A loop leucine, followed in the chain by two serines, is the landmark of this site on a serine/threonine kinase protein from Cyanophyceae. The sequence shown may be just one domain of that protein. The binder is a 126-residue nanobody, and both chains are numbered sequentially, without an antibody numbering scheme.

Target: MITLSLMNPAQGTSIRDWSFTEETVIRIGRAPDNEVVLLSSVVSRHHVELRRERAHWEIFSLGANGTFIDGEQVTDQAKLMDGATIRLAASGPIIQVKIDHP

Starting design: QVQLVESGGGLVQAGDSLRLSCAASGRISSDQLFGWFRQALGKEREFVAVILWGAGDTYYTDSVKGRFTISRDNAKNTVYLQMNSLKPEDTAVYYCARSGGGKYYTGERENQYAYWGQGTQVTVSS

Predicted starting complex, target first:
């Protein structure tokens, strides 16, 4: 199970959570066909794709304004670790990742 | 003071169309969200639609998808809800809502909106 938490940076609290148990692809972006829809002008319509590989998750950066994991910009793809912080665009939404292994 | 004024409600027959308007006061930033919510008699207020002011991207609750269209006019500081193929179950008081200074990035929940209109009644008879 993977849980994505949209964070309020001023308060350090979660605005909203999404939990995925069976999905192997999770799309994040401004367009309504994403699994996680984030309505911000700096977020691309299809900005991030998370793909489940056998034992881990990978993150793919697709957005024009870039994607940052724990402050480091993702060039193409990276391994997504439990507890990682994803930021869409340098000034955009912050998603905290929780990966649970039953 | 931020104000939102809804108009365009009324009594119509099933299958008819209505357009609601929401006039907003003051400067609107590109990242502000505007939402429509509705409350039927005896029910909790529910999300209908949201628009991102700057980019114009929208999101709808499933029961209105394909029938309702949210839009905005930058020059008039106005948000619209075009309601087509109206059904009796669409009968409700419709509220316009506007996000505050915080960045919430979603628009489905009431606590994501700081400012609310007084509501306009829509009644759909069979």
């Amino acid at each position: 199970m993977i849980t994505l938490s949209l964070m309020n940076p001023a308060q350090g609290t979660s605005i909203r959570d999404w939990s995925f148990t069976e999905e192997t692809v999770i799309r994040i972006g401004r367009a309504p066909d994403n699994e996680v829809v984030l309505l911000s002008s700096v977020v691309s319509r299809h900005h991030v794709e998370l793909r489940r590989e056998r034992a881990h998750w990978e993150i793919f950066s697709l957005g024009a304004n870039g994607t940052f994991i724990d402050g480091e910009q993702v060039t193409d793809q990276a391994k997504l670790m439990d507890g990682a912080t994803i930021r869409l665009a340098a000034s955009g939404p912050i998603i905290q990742v929780k990966i649970d292994h039953p | 003071q931020v104000q939102l004024v809804e108009s365009g409600g009324g009594l119509v027959q099933a299958g008819d169309s209505l357009r609601l308007s929401c006039a907003a006061s003051g400067r609107i930033s590109s990242d502000q969200l505007f939402g429509w919510f509705r409350q039927a008699l005896g029910k909790e207020r529910e999300f209908v639609a949201v628009i991102l002011w700057g980019a114009g991207d929208t999101y709808y609750t499933d029961s209105v998808k394909g029938r309702f269209t949210i839009s905005r006019d930058n020059a008039k500081n106005t948000v619209y809800l075009q309601m087509n193929s109206l059904k009796p179950e669409d009968t409700a008081v419709y509220y316009c809502a506007r996000s505050g200074g915080g960045k919430y990035y979603t628009g489905e929940r009431e606590n994501q909106y700081a400012y609310w209109g007084q509501g306009t009644q829509v009644t759909v008879s069979s």

That leucine, target Leu39, meets binder Leu33 in CDR1, Val50 and Leu52 in CDR2, and the backbone of Tyr105 in CDR3. Nearby, the target presents Arg16, Arg30 and Arg45, and strand residues including Leu6, Ile15 and Trp18. All structures and outcomes here are computed, and none has been confirmed by experiment.

## Step 1: R109D

After R109D, predicted binding is on par with that of the starting design. Binder Arg109 in CDR3 sits near the like charge of target Arg16. Aspartate removes that pairing but finds no steady partner, and binder Tyr104 loses its packing on target Ile15. The effects may cancel, and the swap is not kept.

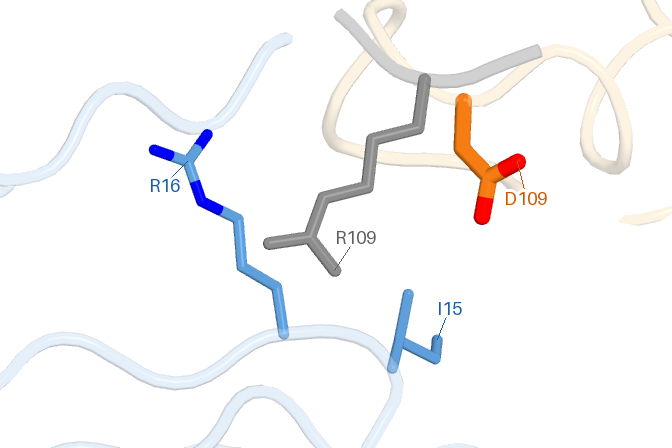
R109D beside target Ile15 and Arg16, with the old side chain gray, the new one orange and target residues blue. These views use one predicted model apiece and draw its polar contacts as dashes; the description keeps to bonds found in a majority of the models.

## Step 2: D31N/L33F/T58V

Swap in D31N/L33F/T58V and the nanobody ends up a far weaker predicted binder, with no reliable pose. Binder Asp31 had hydrogen-bonded to target Ser41, Leu33 had packed against Leu39, and Thr58 had only grazed Pro32. Losing the carboxylate or crowding Leu39 with a ring could each be responsible. The starting design stays.

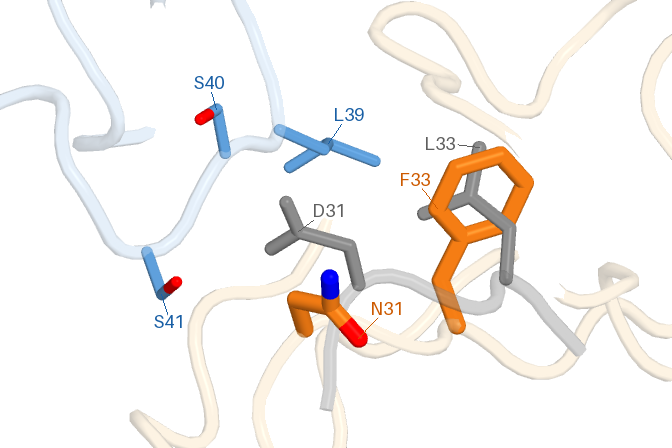
D31N and L33F with target Leu39, Ser40 and Ser41.

## Step 3: L52A/D57G/Y105H

With L52A/D57G/Y105H, the modelled hold loosens sharply, and the design is dropped. No dependable pose emerges. The swaps shorten the side chain covering target Leu39 and Ser40, remove salt bridges to Arg30 and Arg45, and put a smaller, more polar ring against Leu6, Leu38 and Pro93. Their costs cannot be separated.

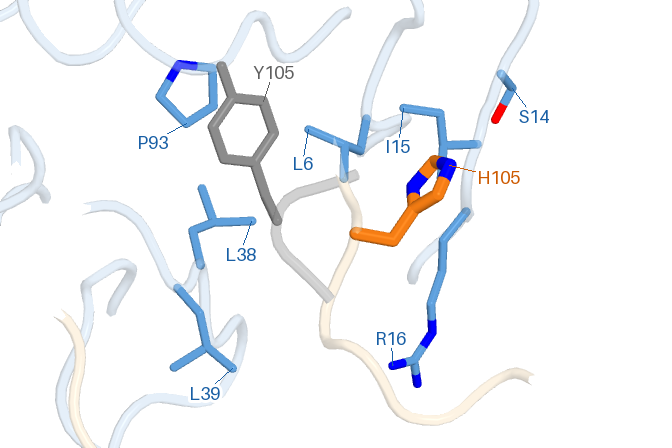
Y105H, laid onto the earlier design's pose, near target Leu6, Leu38, Leu39 and Pro93.

## Step 4: L52Q/Y105L

Predicted binding after L52Q/Y105L is far worse than that of the starting design, which is retained. The binder's placement becomes uncertain. Glutamine brings a polar amide to target Leu39, while leucine at 105 may not fill the space that tyrosine occupies among target Leu6, Leu38, Ser40 and Pro93.

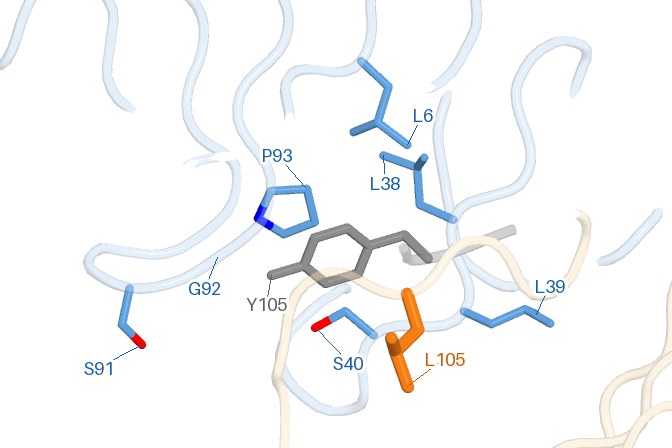
Y105L among target Leu6, Leu38, Leu39, Ser40 and Pro93.

## Step 5: D57F/Y104V/T106W

Swapping in D57F/Y104V/T106W gives a much weaker predicted binder with no trustworthy pose, and it is discarded. Phenylalanine cannot replace the salt bridges to target Arg30 and Arg45. Valine offers Ile15 less surface than tyrosine, and tryptophan may be too bulky beside Trp18. Any of these could contribute.

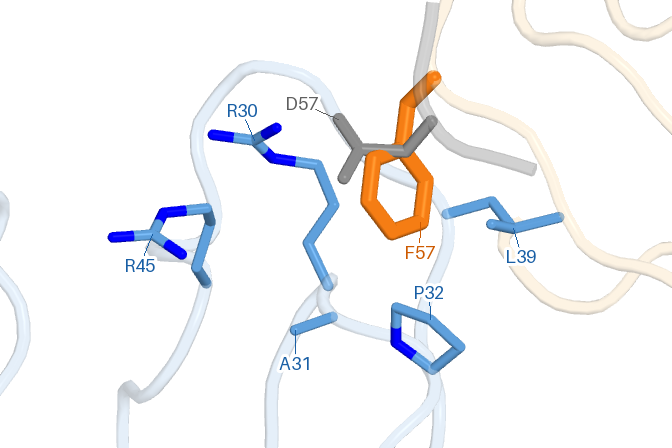
D57F near target Arg30, Pro32, Leu39 and Arg45.

## Step 6: Y59F/Y104R

When Y59F/Y104R is present, the predicted hold loosens, so neither swap is kept. Binder Phe59 still packs on target Val37, whereas Arg104 gives up tyrosine's contact with Ile15 and gains no steady replacement. That points to position 104, although the missing hydroxyl at 59 may also matter.

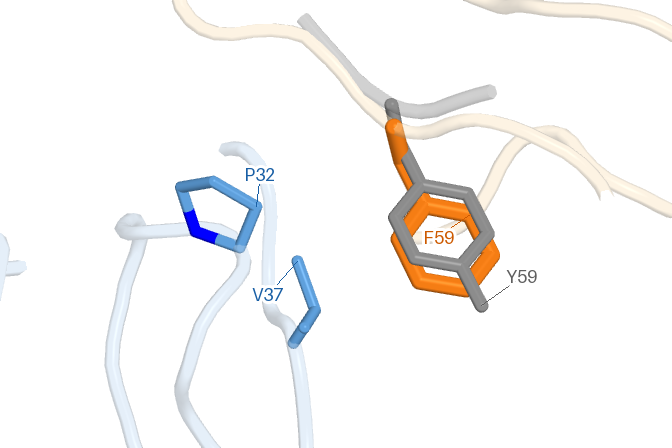
Y59F beside target Pro32 and Val37.

## Step 7: L52S

With L52S alone, computed binding is far worse than at the start, and the pose is no longer well defined. Binder Leu52 lies against target Leu39 and Ser40, a surface that small, polar serine probably leaves uncovered. The poor results with alanine and glutamine fit this reading, and leucine stays.

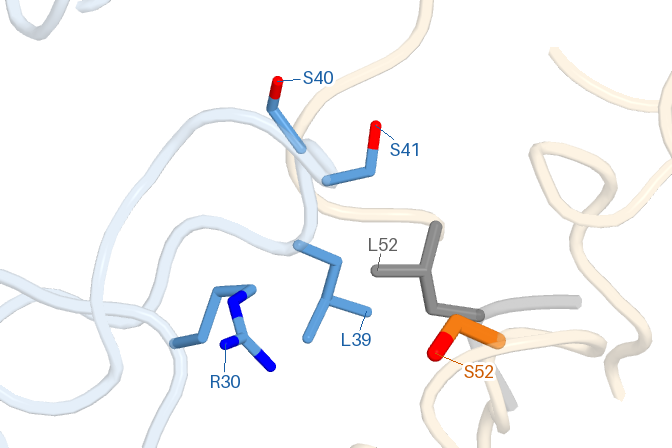
L52S with target Arg30, Leu39, Ser40 and Ser41.

## Step 8: D31Y

Swap in D31Y and the result is a weaker predicted binder, without a reliable pose. Binder Asp31 hydrogen-bonds to both the side chain and the backbone of target Ser41, an arrangement a long aromatic residue is unlikely to reproduce. Aspartate is retained.

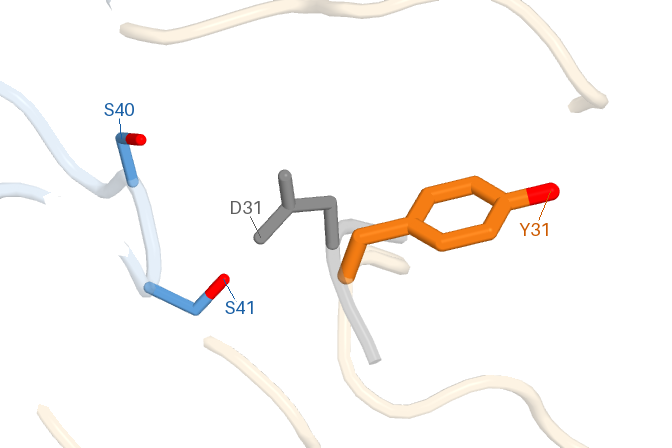
D31Y next to target Ser40 and Ser41.

## Step 9: D31E/D57V

With D31E/D57V in place, the modelled hold slackens greatly, and the pair is set aside. No convincing pose is found. Glutamate keeps the charge at 31 but may overreach target Ser41, while valine cannot form salt bridges with Arg30 and Arg45. Every design lacking Asp57 has fared badly, though always with other swaps present.

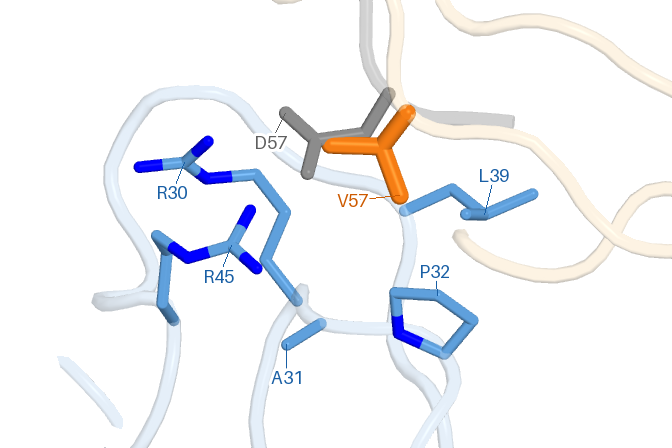
D57V near target Arg30, Pro32, Leu39 and Arg45.

## Step 10: A55E/Q112Y

Predicted binding after A55E/Q112Y is better than that of the starting design. In CDR2, Glu55 keeps alanine's packing on target Arg30, adds a salt bridge to it and reaches Ser41. In CDR3, Tyr112 packs on target Ile15 and hydrogen-bonds to its backbone, where glutamine made only glancing contact. Binder Arg109 also no longer sits close to target Arg16. Either swap could explain the gain, and both enter the best design so far.

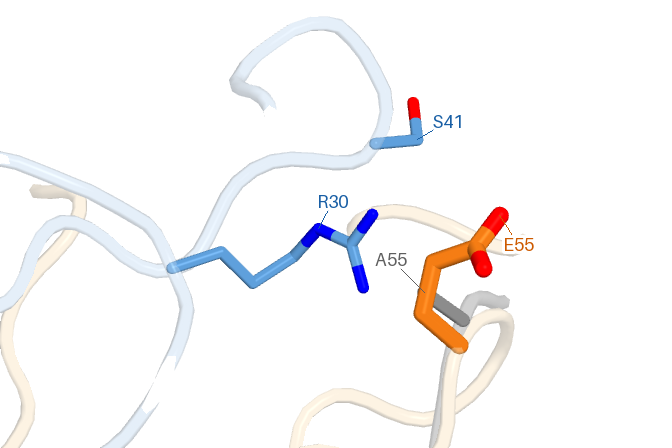
A55E with target Arg30 and Ser41.

## Step 11: E108G

Swapping in E108G leaves a far weaker predicted binder than the best design so far, with no dependable pose. Binder Glu108 packs against target Arg16 and forms a salt bridge with it. Glycine removes both interactions and may make CDR3 more flexible, so glutamate stays.

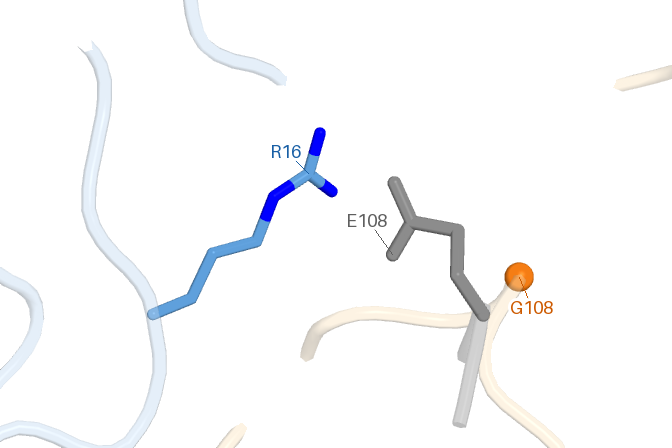
E108G beside target Arg16.

## Step 12: T58S/R109L

Provided T58S/R109L is present, the predicted hold tightens, and both swaps are carried forward. Binder Ser58 only brushes target Pro32, as threonine did, and Leu109 makes no steady contact where arginine had grazed Ile15. Binder Tyr59, however, gains packing on target Leu39. The benefit may be indirect, since the new side chains' own contacts do not explain it.

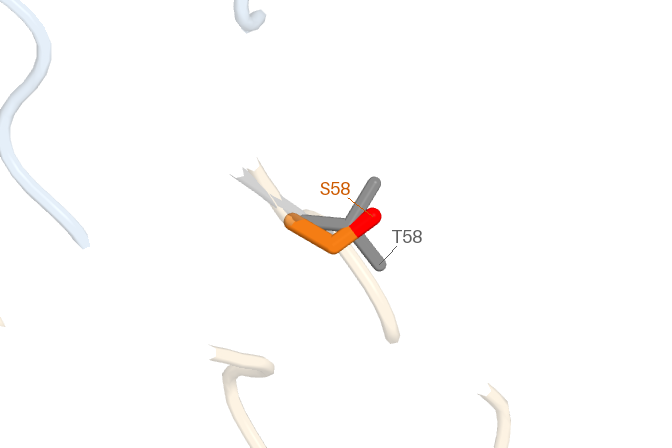
T58S, with no target residue close enough to be drawn.

## Step 13: T106V

Computed binding after T106V is better than that of the best design so far, and the swap is kept. Valine has threonine's branched shape, with a methyl replacing the hydroxyl. It preserves packing on target Trp18 and adds Leu6, suggesting that this hydrophobic patch prefers a fully nonpolar partner.

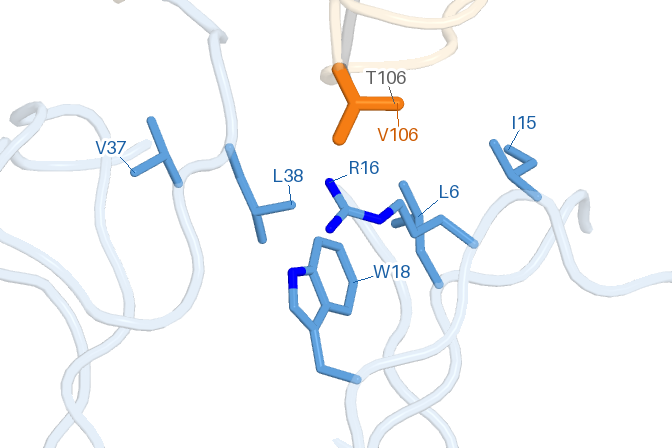
T106V among target Leu6, Trp18, Val37 and Leu38.

## Step 14: V106T/E108D

Swap in V106T/E108D and the nanobody becomes a much weaker predicted binder, so both are dropped. Threonine again touches target Trp18 but loses Leu6, undoing the previous step. Binder Asp108 still forms the salt bridge with target Arg16. Its shorter reach may add to the loss, but the contacts do not show this.

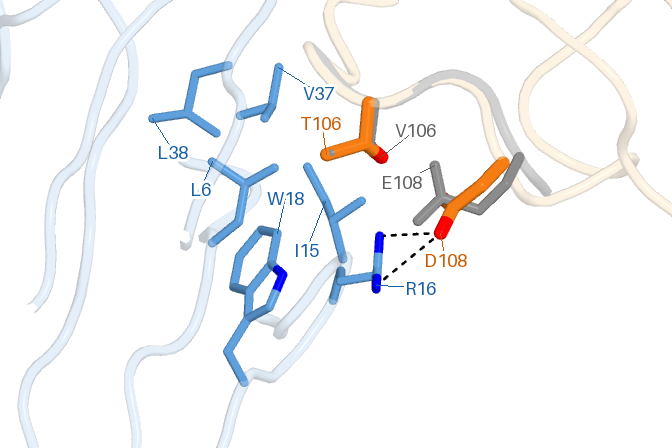
V106T and E108D with target Leu6, Arg16 and Trp18.

## Step 15: S29L/Q32Y/S99D

With S29L/Q32Y/S99D, the modelled hold tightens, and all three swaps are adopted. Binder positions 29 and 32 in CDR1 and 99 in CDR3 make no steady target contact before or after. Binder Asp31 does gain a hydrogen bond to target Ser40, so the swaps may act by adjusting loop shape.

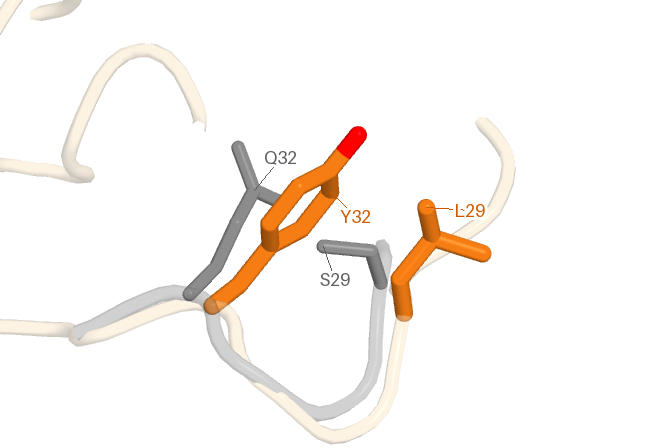
S29L and Q32Y, with no target residue near enough to be drawn.

## Step 16: E55V/Y105F/Y112I

Predicted binding after E55V/Y105F/Y112I is worse than that of the best design so far, and the swaps are not kept. Binder Val55 still packs on target Arg30 but loses the salt bridge and the Ser41 contact, and Ile112 no longer engages Ile15. Binder Asp31 also loses its bond to target Ser40, and binder Leu52 a contact it had acquired with target Arg30. Phe105 preserves tyrosine's contacts, including the backbone hydrogen bond with target Leu39, making the other two swaps the likelier causes.

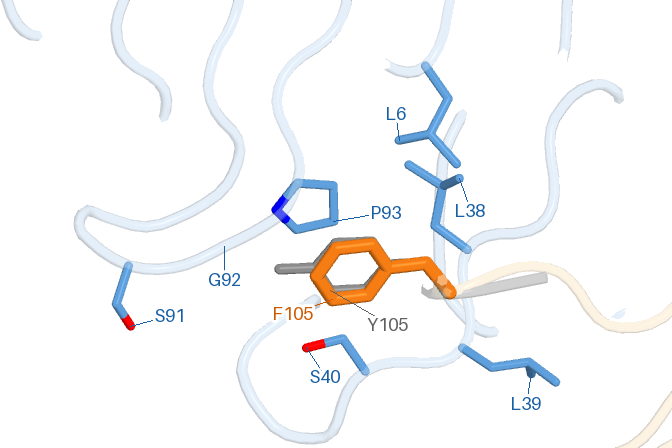
Y105F among target Leu6, Leu38, Leu39, Ser40 and Pro93.

## What the target wants

The best design overall comes from step 15 and carries S29L/Q32Y/A55E/T58S/S99D/T106V/R109L/Q112Y. It has a confidently modelled interface and is predicted to bind far better than the start.

Final design: QVQLVESGGGLVQAGDSLRLSCAASGRILSDYLFGWFRQALGKEREFVAVILWGEGDSYYTDSVKGRFTISRDNAKNTVYLQMNSLKPEDTAVYYCARDGGGKYYVGELENYYAYWGQGTQVTVSS

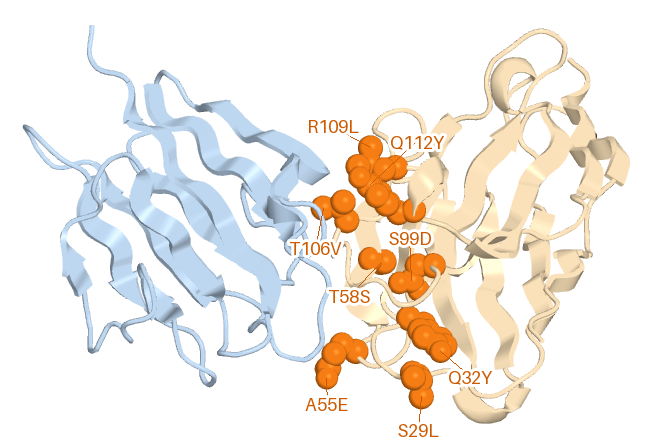
The final complex, with the target pale blue, the binder pale orange and side chains that differ from the start as orange spheres.

The predictions favor a hydrophobic center. Binder Leu33, Val50, Leu52 and Tyr59 surround target Leu39, an aromatic ring at 105 lies against Leu6, Leu38 and Pro93, and Val106 covers Leu6 and Trp18. Binder Tyr104, Tyr112 and, in the final model, Leu109 pack on target Ile15.

Around that center, they favor acidic binder side chains: Asp31 for target Ser40 and Ser41, Glu55 and Asp57 for Arg30, Asp57 also for Arg45, and Glu108 for Arg16.

The clearest things to avoid, judging from single swaps, are a small polar residue at binder position 52, a bulky ring at 31, a hydroxyl at 106 and loss of the side chain at 108. Combined swaps also argue, less directly, against removing the charge at 55 or 57 or the rings at 104, 105 and 112.